Side-chain swaps in a nanobody designed against YafQ

The target is the mRNA interferase YafQ from an unclassified Candidatus Kentron: MTHLSSRAGNKQIKEHKRFRQDLKRVLSRGYPLGKLKTVVSLLLEAEPLQAAHRDHALKGHYTGARECHIAPDWLLVYRVQDDVLHLLRTGSHADLF

The starting nanobody, numbered sequentially along the chain rather than by an antibody scheme: DVQLQESGGGLVQAGGSLRLSCAASGSIFDFLEVGWWRQAPGKEREFVARIFLGFRTSLADSVKGRFTISIDSAENTLALQMNRLKPEDTAVYYCFASGDRQYWGQGTQVTVSS

Predicted complex (target, then binder):
């Protein structure tokens, strides 16, 4: 068993079914997995993202979630709840919106 | 093309331990997920354990507390430590990696005698 809920950084990930589908699509396009891993690592450790990631809260249908840019046209939609990092969606703006 | 090669299978008495390894021809960290599935005679292949994005480990309920999955970055291998083995664990164990497509090893036999 890995860590139970921990205040210092997000120790658990929940990859939602739609996120897994989105990820297969972006990987088939040759998107570099290493950039996603870097952003997810920062989120797990609750470290600040860089300005270039343009991290911000979402509204409407995605209220409670956040969005950041893994790369200029590569988005990650996520939510941190109860010390779990929920990976909700990923892809280009056109893919998601 | 990616090749996966399992090793470490064999015959062991109930209560014993085995460590399976899987070598990959490319970097194991370049996959979305890596893991282990198993297939007993006459049954469907079933999930055992995986590591997603190099961080998130998941194990089937039937093996939680007994099996541990890990990556050895220095050796570029995926490992499955199997403790307190039961006859029900008898199966061919397959290494699995997923990225742009799915890759499977040839399998290694684990036999647990009562």
């Amino acid at each position: 068993m890995t860590h139970l809920s921990s205040r210092a950084g997000n120790k658990q990930i929940k990859e939602h079914k739609r996120f897994r589908q989105d990820l297969k699509r972006v990987l088939s396009r040759g998107y570099p997995l290493g950039k996603l891993k870097t952003v997810v690592s920062l989120l797990l450790e609750a470290e600040p993202l860089q300005a270039a990631h343009r991290d911000h809260a979402l509204k409407g249908h995605y209220t409670g979630a956040r969005e950041c840019h893994i790369a200029p046209d590569w988005l990650l939609v996520y939510r941190v709840q109860d010390d779990v990092l929920h990976l909700l969606r990923t892809g280009s703006h056109a893919d998601l919106f | 093309d990616v090749q996966l090669q399992e090793s470490g299978g064999g015959l062991v008495q109930a209560g014993g331990s085995l460590r399976l390894s899987c070598a990959a021809s490319g970097s194991i960290f370049d996959f979305l997920e890596v893991g282990w599935w198993r297939q007993a005679p006459g049954k469907e292949r079933e999930f055992v354990a995986r590591i997603f994005l190099g961080f998130r480990t998941s194990l089937a309920d039937s093996v939680k507390g007994r099996f541990t999955i890990s990556i050895d970055s220095a050796e570029n291998t995926l490992a499955l430590q199997m403790n307190r083995l039961k006859p029900e664990d008898t199966a061919v164990y397959y290494c699995f990696a997923s990225g742009d497509r799915q890759y499977w090893g040839q399998g290694t036999q684990v036999t647990v005698s009562s």

All structures and outcomes here were computed, and none has been confirmed by experiment.

The first candidate combined F29Q in the nanobody's CDR1 with F52Y in CDR2, and its predicted binding was weaker than that of the starting design. In that parent, F29 made a backbone hydrogen bond to the target's K37, while F52 rested against the target's E15. The variant could not be placed reliably on YafQ, so there were no new contacts to compare, and neither swap could be blamed individually. Both were dropped.

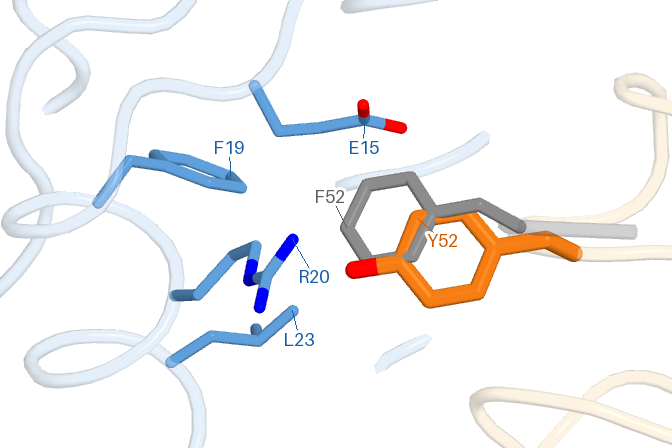
The F52Y swap near target residues E15, F19, R20 and L23, with the old side chain in gray, the new one in orange and the target's residues in blue. The close-ups each come from a single predicted structure, whose polar contacts are dashed; only those that persist from model to model count as bonds in the text.

Next came F31L/S98A, in CDR1 and CDR3, which left predicted binding about the same. The nanobody's F31 had only grazed the target's L33 and K37, and leucine kept just the light touch on L33. S98 had no consistent partner, and alanine merely brushed the target's R20. Both positions appeared to lie at the margin of the interface, and the parent stayed.

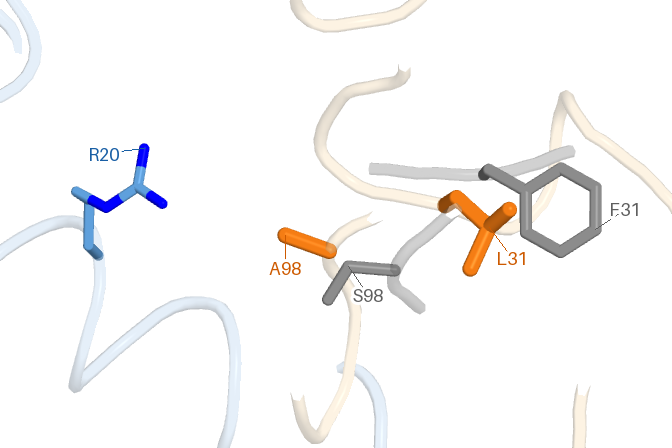
The F31L and S98A swaps, shown with target residue R20.

F52R, made on its own, was computed to be unfavorable. Replacing the ring beside the target's E15 with a positive side chain could in principle create a salt bridge, but no dependable model of the complex emerged. The nanobody's R50 already paired with E15 and sat close to the target's R20, so another positive charge may have been a poor trade for a flat, nonpolar ring.

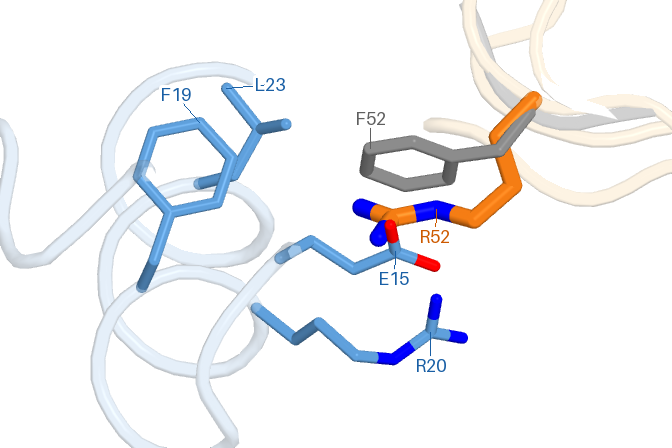
F52R laid onto the parent's pose, with target residues E15, F19, R20 and L23.

With F52W/F55Q, both in CDR2, predicted binding was weaker. Tryptophan enlarged the ring next to the target's E15, and glutamine put a polar amide where F55 had covered V40, S41 and L44 on a target helix. Either crowding or the loss of nonpolar surface could have mattered, but the variant's placement was too uncertain to tell. The starting design remained the parent.

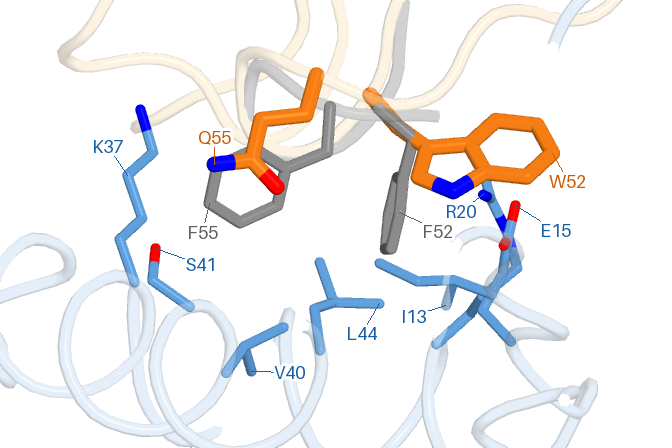
F52W and F55Q laid onto the parent's pose, with target residues I13, E15, R20, K37, V40, S41 and L44.

The single swap F52S also weakened predicted binding and was discarded. Serine removed the ring that had lain against the target's E15, and again the nanobody found no well-defined position. With both a long, charged replacement and a small, polar one faring poorly, the phenylalanine seemed to supply a shape and a nonpolar surface that neither could imitate.

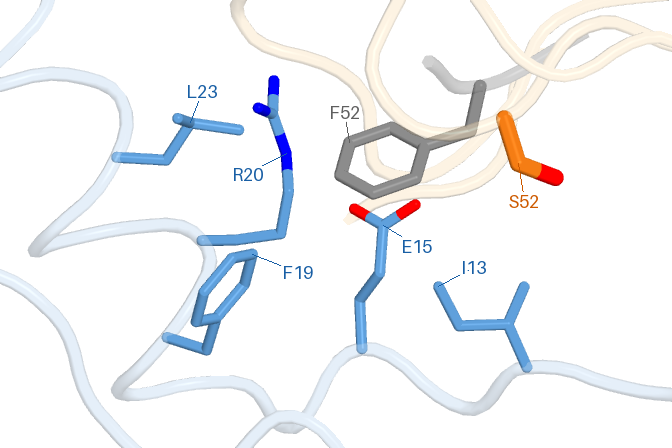
F52S among target residues I13, E15, F19, R20 and L23.

The CDR1 swap L32F made predicted binding far stronger. Leucine had reached only the target's L23, whereas phenylalanine lay against L23, K24, L27 and L33. These helical residues offer a largely nonpolar surface, made of leucine side chains and the hydrocarbon stem of a lysine, and the broader ring probably filled space that leucine had left open. The nanobody's D100 also came into contact with the target's S28. This candidate became the parent.

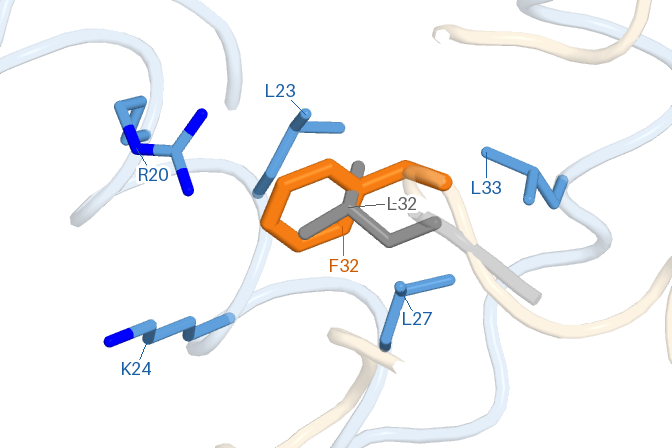
L32F with target residues R20, L23, K24, L27 and L33.

On that new parent, F29M/F32Y was computed to be unfavorable. Methionine preserved the backbone hydrogen bond from position 29 to the target's K37. Tyrosine at 32 still met the target's L23, L27 and L33 but lost K24. The visible change was therefore at position 32, although this pair alone could not establish which swap was responsible. Neither was kept.

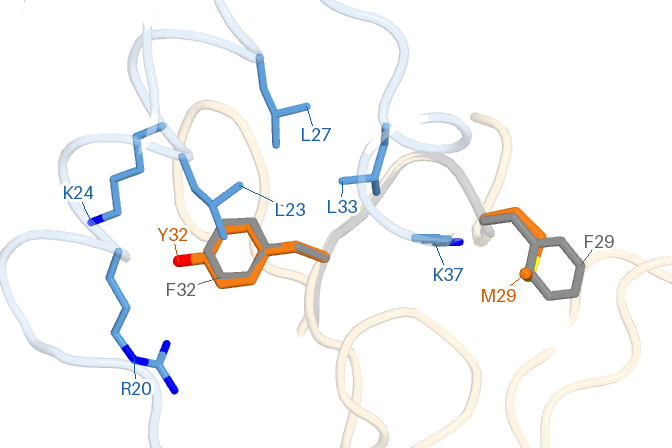
F32Y and F29M with target residues R20, L23, K24, L27, L33 and K37.

F29D produced no real change in predicted binding. Aspartate made the same backbone hydrogen bond to the target's K37 as phenylalanine had, and no salt bridge to that lysine appeared. A bond made through the main chain can survive very different side chains, which may be why exchanging an aromatic ring for a small acid mattered so little. The parent kept F29.

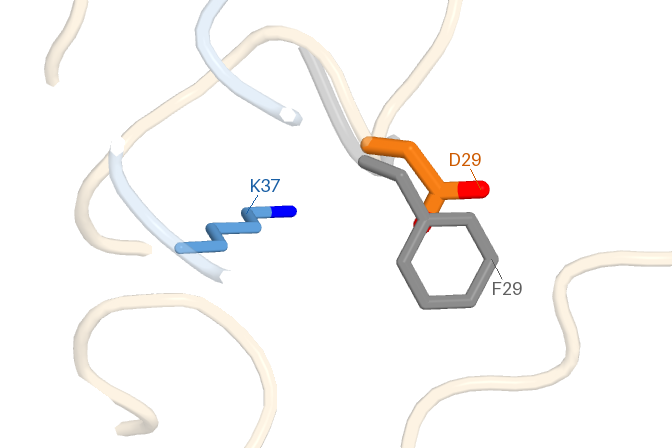
F29D beside target residue K37.

Predicted binding also held level with R56M in CDR2. The arginine had leaned on I13, in a strand of the target. Methionine kept that contact and added the target's Q12 and L44, while the nanobody's F32 picked up R20. The extra contacts brought no clear benefit, so the swap was not adopted. Both side chains have a long, flexible stem, which may have mattered more here than the charge at the tip.

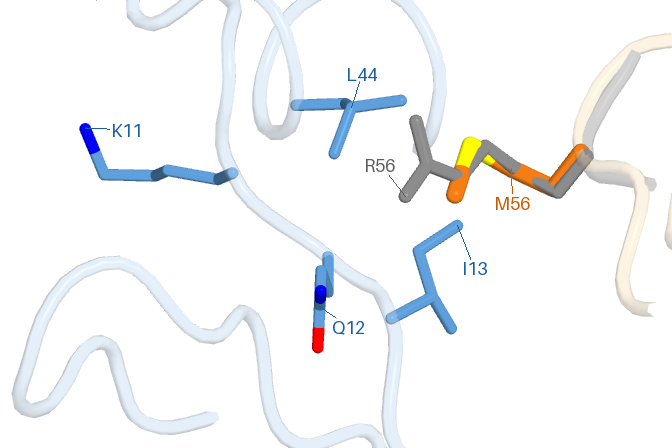
R56M with target residues K11, Q12, I13 and L44.

F52S was then tried on the parent carrying F32, and predicted binding was far weaker. In this parent, the nanobody's F52 sat against I13, E15 and L87, all on target strands. Serine is much too short to span that surface, and the variant could not be docked with any certainty. The better fit in CDR1 evidently did not make the CDR2 ring dispensable, and F52 stayed.

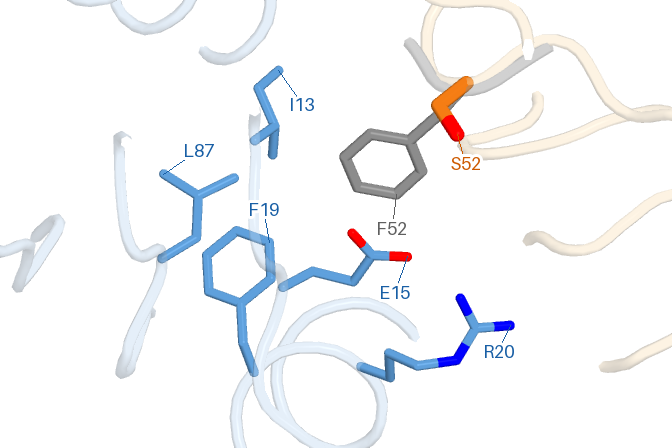
F52S laid onto the parent's pose, with target residues I13, E15, F19, R20 and L87.

F32Y by itself was computed to be unfavorable and was set aside. As in the earlier pair, tyrosine held on to the target's L23, L27 and L33 and gave up K24, showing that this swap could lower predicted binding without F29M. Tyrosine differs from phenylalanine only by a hydroxyl group. That polar addition may have been awkward to accommodate among the leucines, or may have nudged the ring out of its best position.

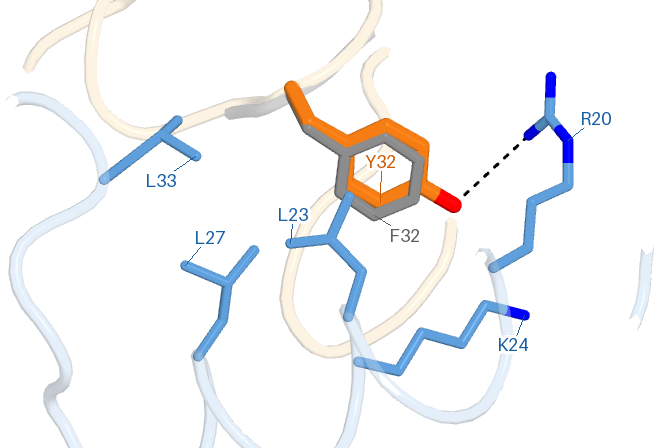
F32Y with target residues R20, L23, K24, L27 and L33.

In CDR3, Q102D gave stronger predicted binding. Glutamine had made no lasting contact with YafQ, but aspartate formed a salt bridge with the target's K24. That lysine could now be engaged in two ways, with its stem available to the nanobody's F32 and its charged tip to D102. F32 also gained contact with the target's R20, and a close approach between like charges, the nanobody's E33 and the target's E15, disappeared. The new ion pair was the most direct explanation, though these shifts may have helped. Q102D was carried forward.

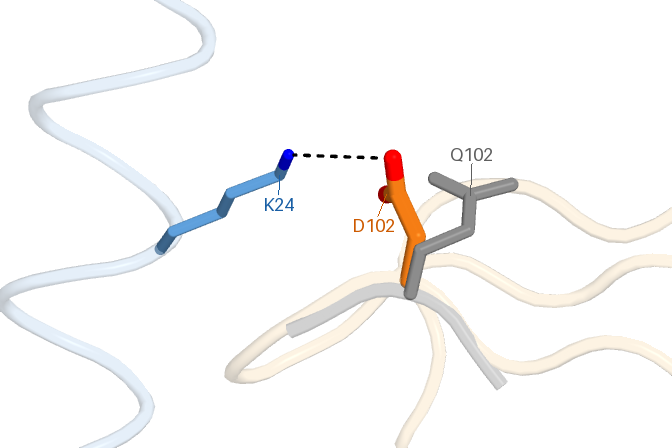
Q102D beside target residue K24.

Reverting position 32 with F32L made predicted binding far weaker. Phenylalanine had been touching the target's R20, L23, K24, L27 and L33, and leucine fell back to L23 alone. The nanobody's E33 again came close to the target's E15. New contacts from the nanobody's L53 to the target's L33, and from R56 to the target's L44, did not compensate. The salt-bridging aspartate had evidently not made the ring redundant, and the parent retained F32.

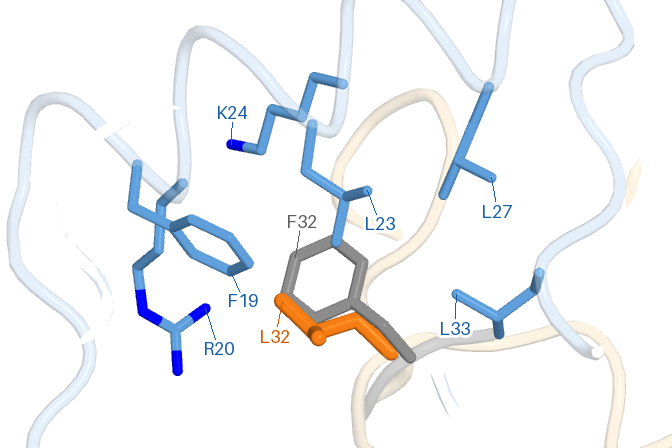
F32L with target residues F19, R20, L23, K24, L27 and L33.

The pair F29D/F55L was computed to be favorable. Position 29 kept its backbone hydrogen bond to the target's K37. In this parent F55 reached only the target's L44, whereas leucine settled against V40, S41 and L44, and the neighboring R56 gained contact with L44 as well. A smaller, branched side chain may have fitted this helix more closely than the rigid ring. Since F29D had been neutral on an earlier parent, F55L was the likelier contributor, but it was never tested alone. Both swaps entered the parent.

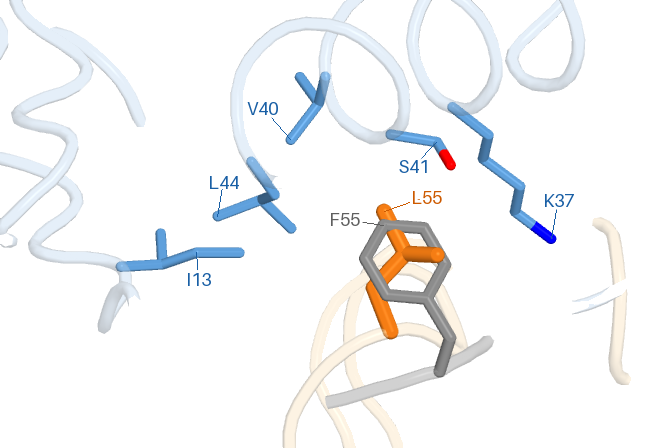
F55L with target residues I13, K37, V40, S41 and L44.

D100S, in CDR3, made little difference to predicted binding. Aspartate had rested against the target's S28, and serine touched both L27 and S28, while the nanobody's L53 gained contact with the target's L33. D100 had not been part of a salt bridge, which may explain why its charge could go at no apparent cost. The parent was unchanged.

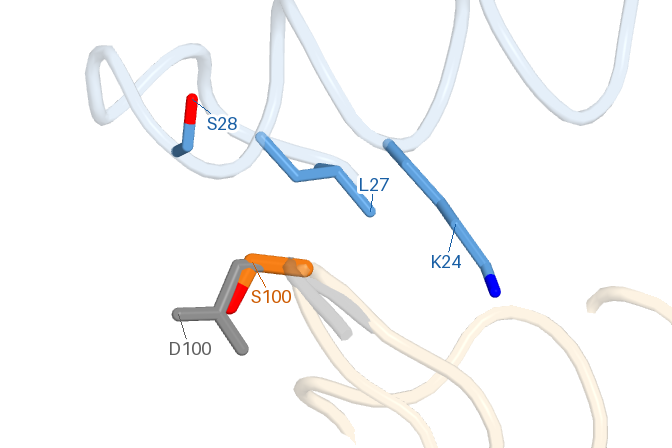
D100S with target residues K24, L27 and S28.

Next door, G99E was computed to be roughly neutral. Glycine had only skimmed the target's K24 and L27, and glutamate did the same, forming no salt bridge with the lysine. Placing an acid near a positive residue was not sufficient, presumably because the charged groups also have to line up. G99 was retained.

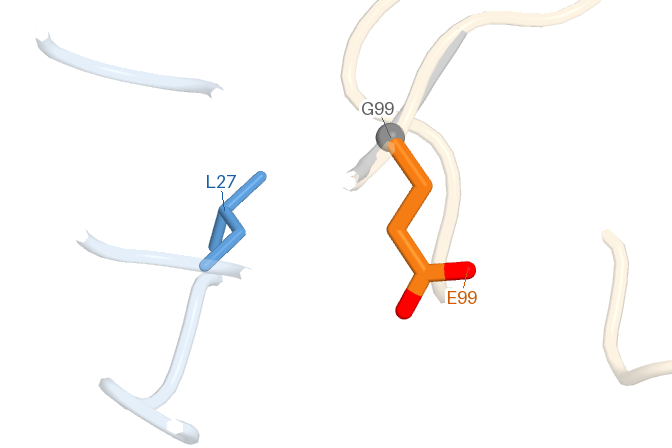
G99E beside target residue L27.

With D30S in CDR1, predicted binding stayed essentially where it was. Aspartate and serine each made only glancing contact with the target's L33, consistent with a position at the rim of the interface. The swap was not taken up.

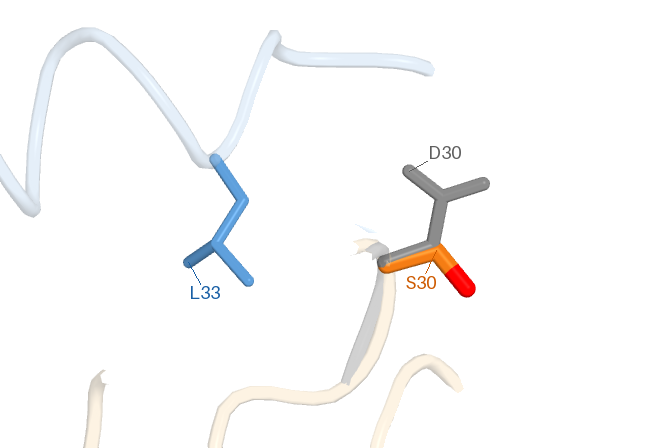
D30S beside target residue L33.

The best design overall carried F29D/L32F/F55L/Q102D. Its predicted binding was far stronger than that of the starting nanobody, and its interface was modelled with confidence.

Its sequence was: DVQLQESGGGLVQAGGSLRLSCAASGSIDDFFEVGWWRQAPGKEREFVARIFLGLRTSLADSVKGRFTISIDSAENTLALQMNRLKPEDTAVYYCFASGDRDYWGQGTQVTVSS

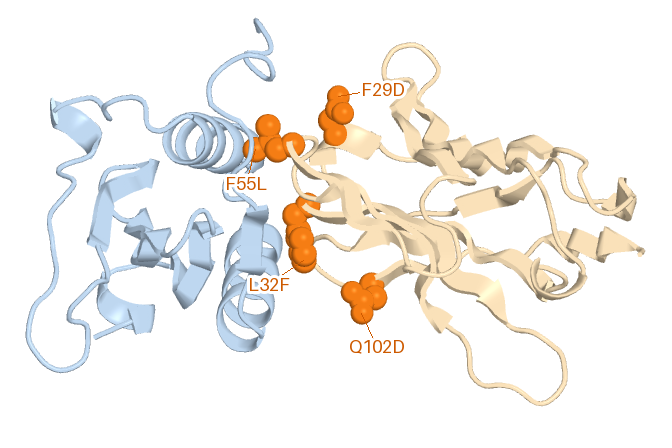
The whole final complex, with the target in pale blue, the nanobody in pale orange and the side chains that differ from the start as orange spheres.

Against this face of YafQ, the predictions favor two phenylalanine anchors in the nanobody. F32 covers the target's helical patch of R20, L23, K24, L27 and L33, where leucine reached too little and tyrosine also fared worse. F52 covers the target's I13, E15 and L87. Serine and arginine there weakened predicted binding, as did the pairs containing tyrosine or tryptophan, though those two were not tested alone. Nonpolar side chains also suit the target helix running from K37 to L44, with the nanobody's L53 against K37 and V40, and L55 against V40, S41 and L44.

Around that core, the predictions favor charges with a definite partner, most clearly an aspartate at nanobody position 102 for the target's K24. The nanobody's E33 and R50 paired with the target's R20 and E15 in both the starting and final models, but were never varied. Position 29 contributes through its backbone and accepted aspartate, position 56 accepted methionine in place of arginine, and the swaps tried at 30, 31, 98, 99 and 100 made little difference. The changes the predictions argue against most are shrinking either phenylalanine anchor or making it more polar.